Mutating a minibinder against a Commensalibacter tRNA-binding protein

The target is a tRNA-binding protein from Commensalibacter: MANPSPSFSFDIRAGTIIDATANSSLGSYLLKVNFGSIIGIRTCVLHTAPHIRAESLLEKHVCAIINFPEYKKNIKTLNTILLCMPDTHGHYVPIQPDHCIPNGGSLFS

The starting binder is: DLMAGLKVNFEGKTLDLSKYGITEKMIKNLRVALAQISDPKARKKAERLIRRLLRMIASGKYSFKEIKRQQEKIGEAIYEALANQ

The predicted pose of the binder on its target:
């Protein structure tokens, strides 16, 4: 399947973290995020504070850009960018949508 | 608001972006994506490309195809910035 061409037509959807695997050598998590039955489960990278436990990430609601062209990160091929914001120490935390957005719902109507 | 996203004030002109297939949702999502760029140099590059798009539209001198290509350049810059961080 050919990769889509880049554009500024970003598609941002809500999802739920269902798995988090730490990569302590890279200071990151590989997350599996459920974006509903149509989009499916996507792998996302989260670079965050070293004290954050995987258990605290599970079931959190997050937002991601789901229509990115494929890119490589840590030998993985990814197509989804998790939306984050830096805290006061520069560590990234996931942006959470409003509580009423179901998995796969658009961030804006 | 939706109308603010379609009509943009730029250098004293009100621009109607809908003529070029640019929707309110696209602009809202673009602003979110732009805010995700952590490298200030990369973010400024994307912002310059966006300002150029607005100047191209305001001038009235560019074809639909040229405007579309500029939209693609904005996406490419943001994609590159986000994929590398």
């Amino acid at each position: 399947m050919a990769n889509p061409s880049p554009s500024f037509s970003f598609d941002i959807r809500a999802g739920t973290i269902i798995d988090a695997t730490a990569n302590s050598s890279l200071g990151s998590y590989l997350l599996k995020v459920n974006f509903g039955s149509i989009i499916g489960i996507r792998t996302c990278v989260l670079h965050t504070a070293p004290h954050i436990r995987a258990e605290s990430l599970l079931e959190k609601h997050v937002c991601a850009i789901i229509n990115f062209p494929e890119y490589k990160k840590n030998i993985k091929t990814l197509n989804t960018i998790l939306l984050c914001m830096p805290d006061t120490h520069g560590h990234y935390v996931p942006i959470q949508p409003d509580h009423c957005i179901p998995n796969g719902g658009s961030l804006f109507s | 608001d939706l109308m603010a996203g379609l009509k943009v004030n730029f250098e004293g002109k009100t621009l109607d972006l809908s003529k070029y297939g640019i929707t309110e949702k696209m602009i809202k999502n673009l602003r979110v994506a732009l805010a995700q760029i952590s490298d200030p140099k990369a973010r400024k590059k994307a912002e310059r490309l966006i300002r150029r798009l607005l100047r191209m539209i305001a001038s009235g001198k560019y074809s639909f195809k040229e405007i579309k290509r500029q939209q693609e350049k904005i996406g490419e810059a943001i994609y590159e910035a986000l994929a590398n961080q």

All structures and binding changes here are computed predictions, not measurements.

How do the binder mutations E72K, I74W and E76M look for binding? Poor; predicted binding deteriorates. Trp74 rests against the target's Phe8 as isoleucine did, Met76 gains a contact with target Pro6, and position 72 still only grazes the target. These contacts do not explain the decline.

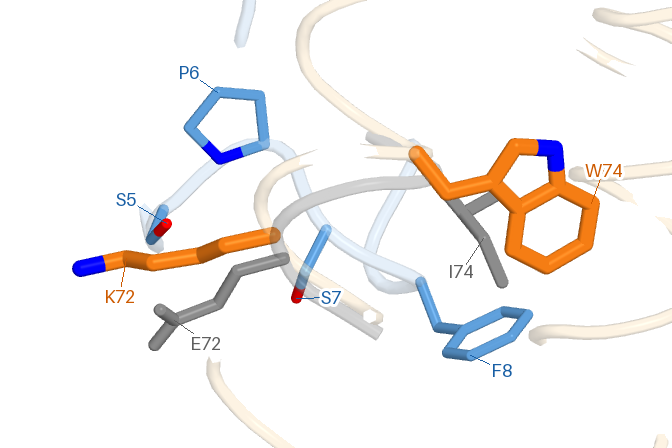
E72K and I74W near target Ser5 to Phe8, with old side chains gray, new ones orange and target residues blue. The close-ups each come from a single predicted structure, whose polar contacts are dashed; the text goes by what most predictions agree on, which may be fewer bonds.

True or false: M26F, I74Y and E76M would boost the starting binder's affinity? False; predicted affinity falls sharply. Binder Met26 and Ile74 both lay against target Phe8, and the variant has no reliable placement. Two new rings may crowd that spot, though no single mutation can be blamed.

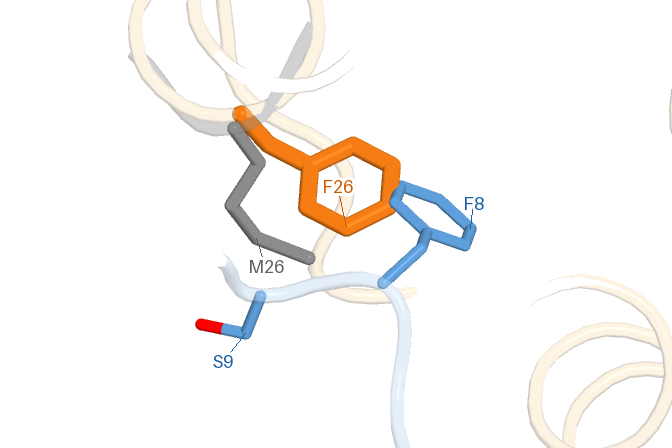
M26F beside target Phe8 and Ser9, with the variant laid onto the earlier pose.

Does the K28E variant bind less well than the starting design? Yes, it is predicted to. Glutamate touches target Phe108 just as lysine did, but binder Ser38 loses its hydrogen bond to target Tyr92. The reversed charge may suit this end of the target chain poorly.

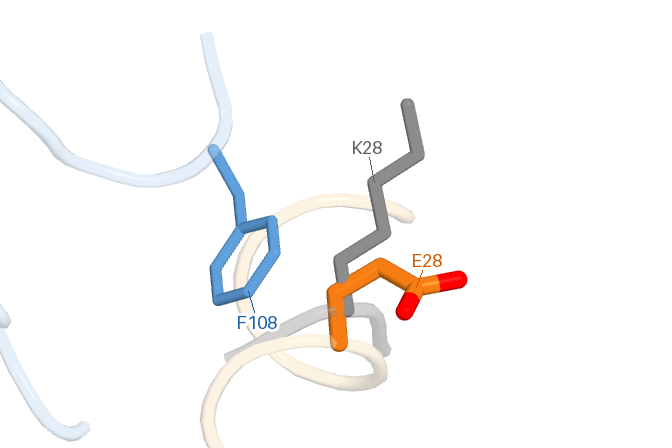
K28E beside target Phe108.

What is the expected outcome of L82F, A83P and Q85Y? Probably diminished binding. Binder residue 82 moves from target Phe68 to Ile65 and Ile81, residue 83 leaves target Tyr71, and residue 85 trades a backbone hydrogen bond to target Lys73 for contact with Val45 and His47. Proline may distort the end of the binder's third helix.

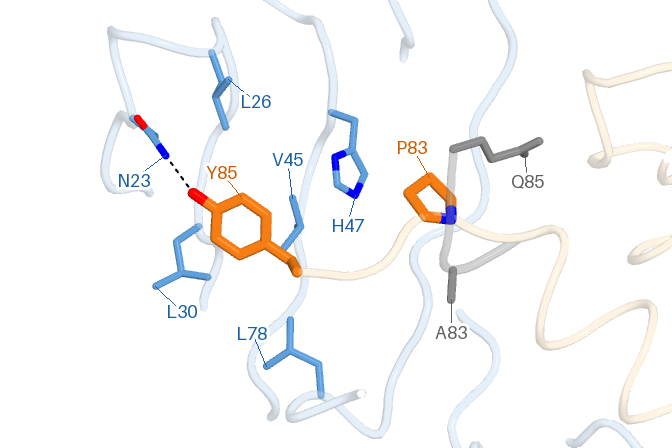
Q85Y and A83P with target Val45, His47 and neighbors, the old binder laid onto the new pose.

How do K28A, L30A and G75I look? Very poor; modelled binding drops steeply, with no dependable bound arrangement. The alanines shorten side chains that met target Phe108, Phe8 and Phe10, while isoleucine adds bulk where binder Gly75 skimmed the latter two. Lost packing and crowding could both contribute.

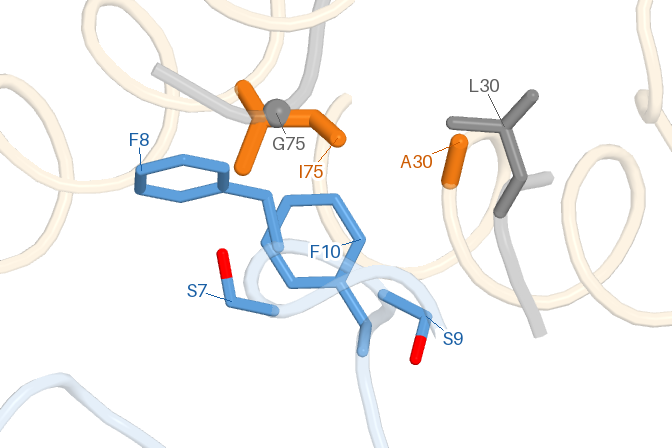
G75I and L30A near target Ser7 to Phe10.

True or false: M26T would raise affinity? False; computed affinity goes down. Methionine reached target Phe8 and Ser9, whereas the shorter threonine, a poorer helix former, keeps only Phe8. Binder Glu76 gains a hydrogen bond to target Tyr71, apparently too little to offset binder Ala83 leaving that ring and Ser38 losing its bond to target Tyr92.

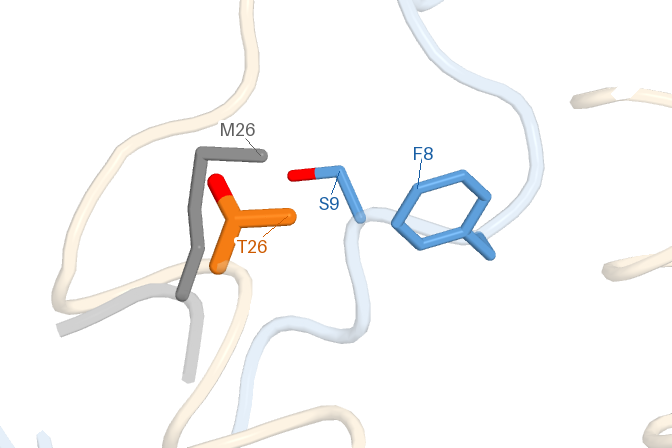
M26T beside target Phe8 and Ser9.

Does N29E bind less well than the starting design? No, it is predicted to bind better, and it becomes the best design so far. Residue 29 gives up a hydrogen bond to the backbone of target Phe10, but still lies against Phe10 and Ile12 and now reaches Phe108. The longer side chain's packing may outweigh repulsion from nearby target Asp11. Binder Lys25 exchanges its bond to target Ser106 for contact with Ser109, while the links to target Ser9 and Tyr92 lapse.

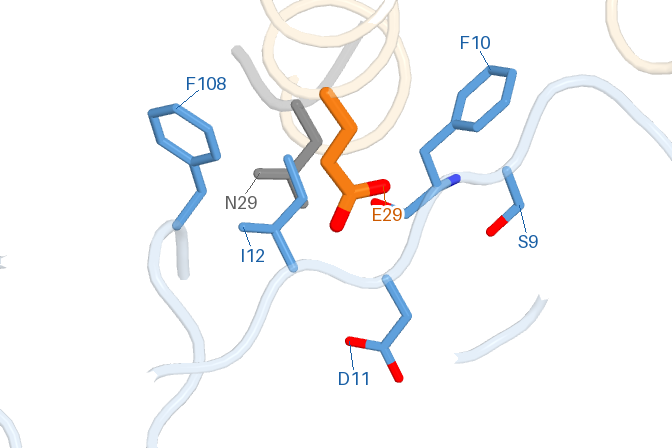
N29E among target Phe10, Asp11, Ile12 and Phe108.

What should follow from adding K25E, A33P and Q71K to the N29E design? Binding is expected to be much weaker, and the binder cannot be placed with confidence. The original residues met target Phe108 and Ser109, Phe10, and Ser7 and Phe8, respectively. Proline within the first helix and another negative charge near target Asp11 are both plausible causes.

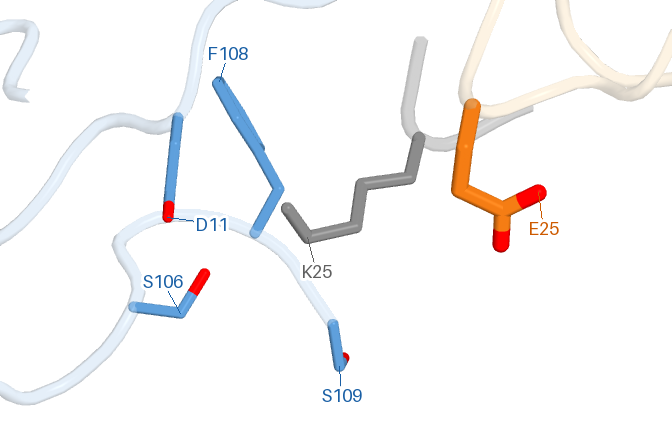
K25E near target Asp11, Ser106, Phe108 and Ser109, with the variant laid onto the earlier pose.

How does A33V look for binding? Poor; it weakens in the prediction. Valine keeps alanine's contact with target Phe10 and adds Ile65, so the contacts offer no clear reason.

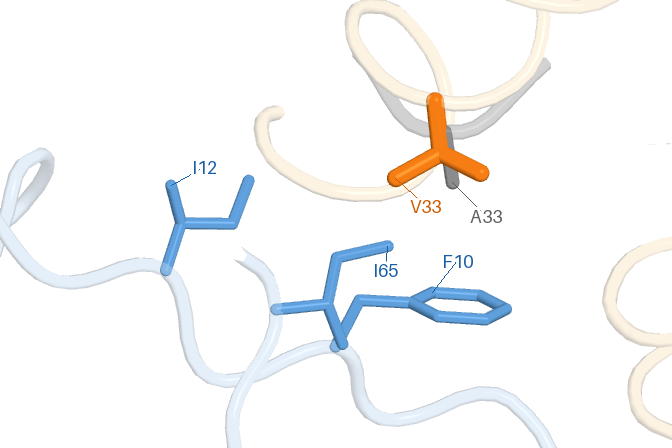
A33V near target Phe10, Ile12 and Ile65.

True or false: K25S would strengthen binding? False; predicted affinity drops a long way. Lysine lay along target Phe108 and Ser109, while serine scarcely reaches Phe108. This lone mutation suggests that length matters here, and perhaps positive charge too.

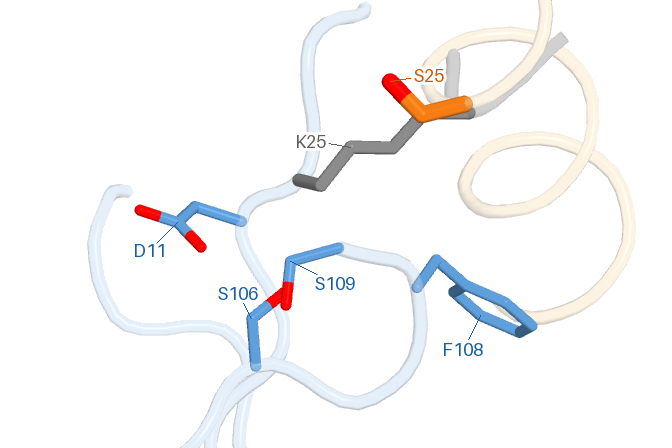
K25S near target Asp11, Ser106, Phe108 and Ser109.

Does a variant with K28R, E29D and E80R bind less well than the best design so far? Yes, far less well in the prediction. Arg28 only brushes target Phe108, the shorter Asp29 keeps target Phe10 but loses Ile12 and Phe108, and Arg80 forfeits a salt bridge to target Lys72. Binder Lys25 also leaves Phe108, so uncovering that ring may account for much of the loss.

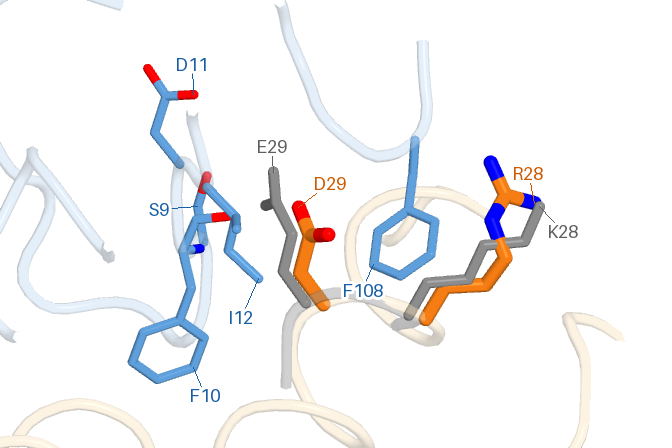
E29D and K28R near target Phe10, Asp11, Ile12 and Phe108.

What is the expected outcome of Y79E, A83T and Q85L? Probably greatly diminished binding, and no trustworthy pose emerges. Binder Tyr79 had covered target Phe68 and Pro69, Ala83 made only glancing contact, and Gln85 had a backbone hydrogen bond to target His47. Glutamate may be a poor match for the nonpolar patch, but this round does not isolate it.

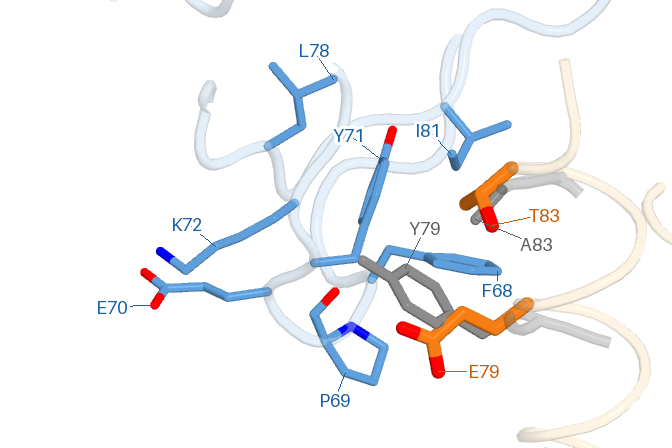
Y79E and A83T near target Phe68, Pro69, Glu70 and Tyr71.

How do A33V, Q36A and Y79F look together? Promising: predicted binding improves, and all three are carried forward with N29E. Val33 again adds target Ile65, while Ala36 gives up glutamine's packing on target Leu83 and its bond to the Cys84 backbone. Phe79, lacking the hydroxyl, keeps target Phe68 and swaps Pro69 for Tyr71 and Ile81. Binder Ser38 and Ala83 regain target Tyr92 and Tyr71, respectively. Since A33V alone did worse, the gain presumably comes from its companions or the combination.

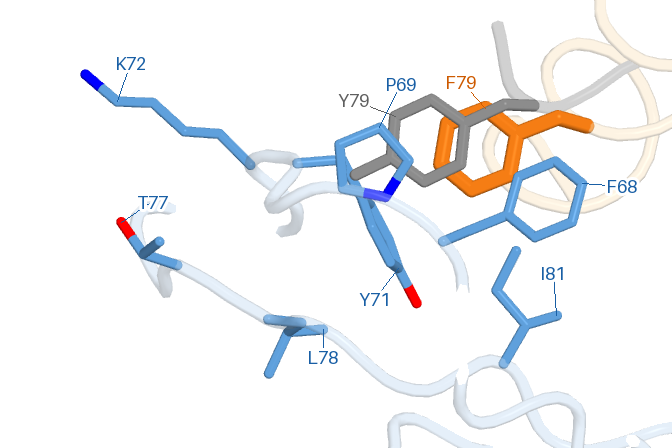
Y79F among target Phe68, Pro69, Tyr71 and Ile81.

True or false: A36V, G75T and F79V would boost this design's affinity? False; modelled affinity stays about level, and the mutations are not kept. Val36 firms up contact with target Leu83 and Met85, and Thr75 hydrogen-bonds to the backbone of target Phe8. Val79 keeps target Phe68 but trades Tyr71 and Ile81 for Pro69, so gains and losses may cancel.

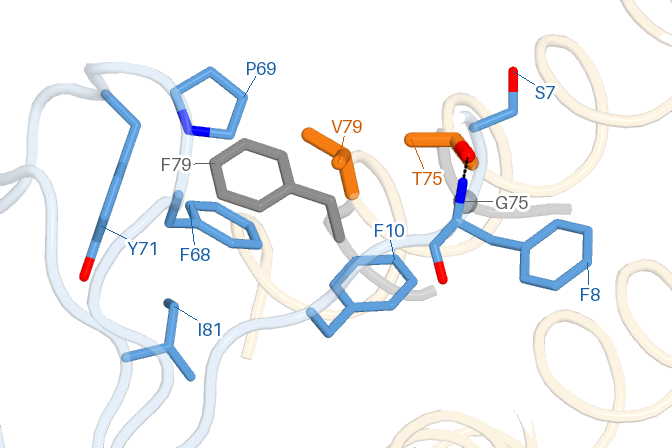
F79V and G75T near target Phe8, Phe68, Pro69, Tyr71 and Ile81.

Does Q71N bind less well than the best design so far? Yes, according to the prediction. Asparagine still touches target Phe8, and binder residues 71 and 72 both gain backbone hydrogen bonds to target Ser7, which leaves the decline unexplained.

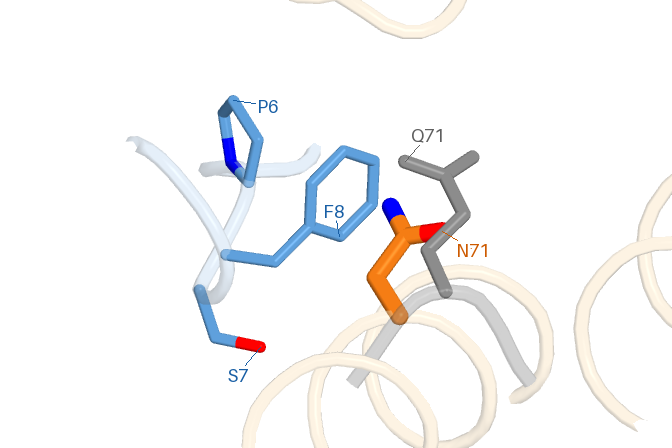
Q71N beside target Pro6, Ser7 and Phe8.

What is expected of V33I, L53M and I74V? Probably weaker binding. Ile33 adds target Ile12, Met53 and Val74 settle against target Phe8, and binder Ala36 meets target Leu83. However, binder Glu29 loses target Phe10, Val32 loses target Ile12, and Ser38 loses its bond to target Tyr92. The larger Ile33 may be displacing its neighbors.

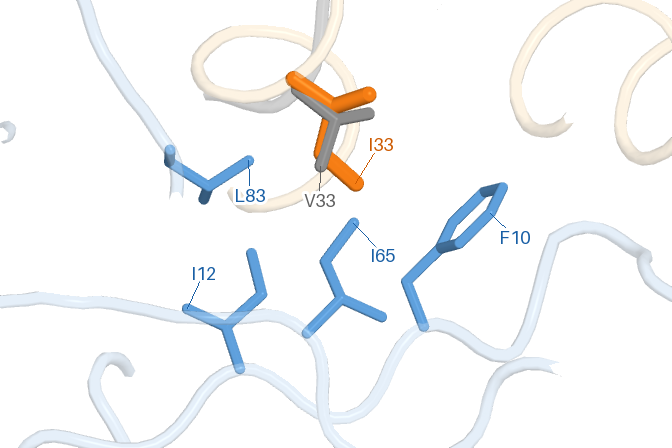
V33I among target Phe10, Ile12, Ile65 and Leu83.

How do I22M, S38A and F79R look for binding? Promising: computed binding improves, and all three are kept. Met22 retains the contact with target Phe8, and Ala38 stays against target Tyr92 without serine's hydrogen bond or its Pro86 contact. Arg79 leaves target Tyr71 and Ile81, lies along Phe68 and Pro69, and hydrogen-bonds to the Ser7 backbone. Binder Ala36 and Ala83 gain target Leu83 and Phe68, respectively. Arginine's long stem and polar tip may suit this site, though its share of the gain is unknown.

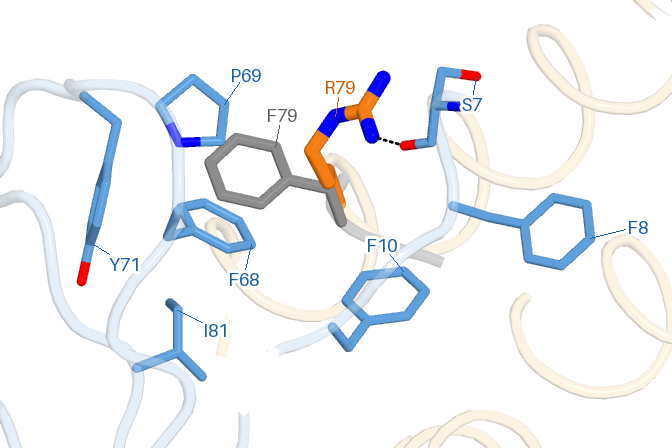
F79R near target Ser7, Phe68, Pro69, Tyr71 and Ile81.

The best design overall carries I22M, N29E, A33V, Q36A, S38A and Y79R, and is predicted to bind far better than the start, with a confidently modelled interface: DLMAGLKVNFEGKTLDLSKYGMTEKMIKELRVVLAAIADPKARKKAERLIRRLLRMIASGKYSFKEIKRQQEKIGEAIREALANQ

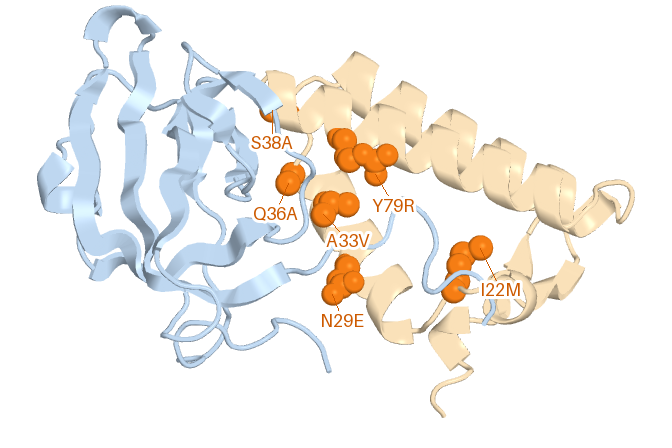
The final complex, with the target pale blue, the binder pale orange and the mutated side chains as orange spheres.

What does this target want from a binder? The predictions favor covering its aromatic and other nonpolar side chains. Binder Met22, Met26, Gln71 and Ile74 surround target Phe8, while binder Glu29, Val33 and Ile78 meet target Phe10. Binder Lys25, Lys28, Glu29 and Val32 cover target Phe108, with the last two also touching Ile12. Single mutations give the clearest support for long side chains: lysine at 25 and 28, methionine at 26, glutamate at 29 and glutamine at 71.

The other preferences rest on combined mutations. Around target Phe68, the predictions favor arginine or phenylalanine at binder position 79, backed by Leu82 and Ala83. Alanine suffices at binder positions 36 and 38, facing target Leu83 and Tyr92, and valine at 33 appears in an improved design only alongside other changes.

The predictions disfavor shortening binder residues 25, 26 or 71 and reversing the charge at 28. With less certainty, they also argue against aspartate at 29, glutamate at 25 or 79, proline in the contacting helices, and bulky rings beside target Phe8. Extra contacts or hydrogen bonds do not by themselves promise better predicted binding.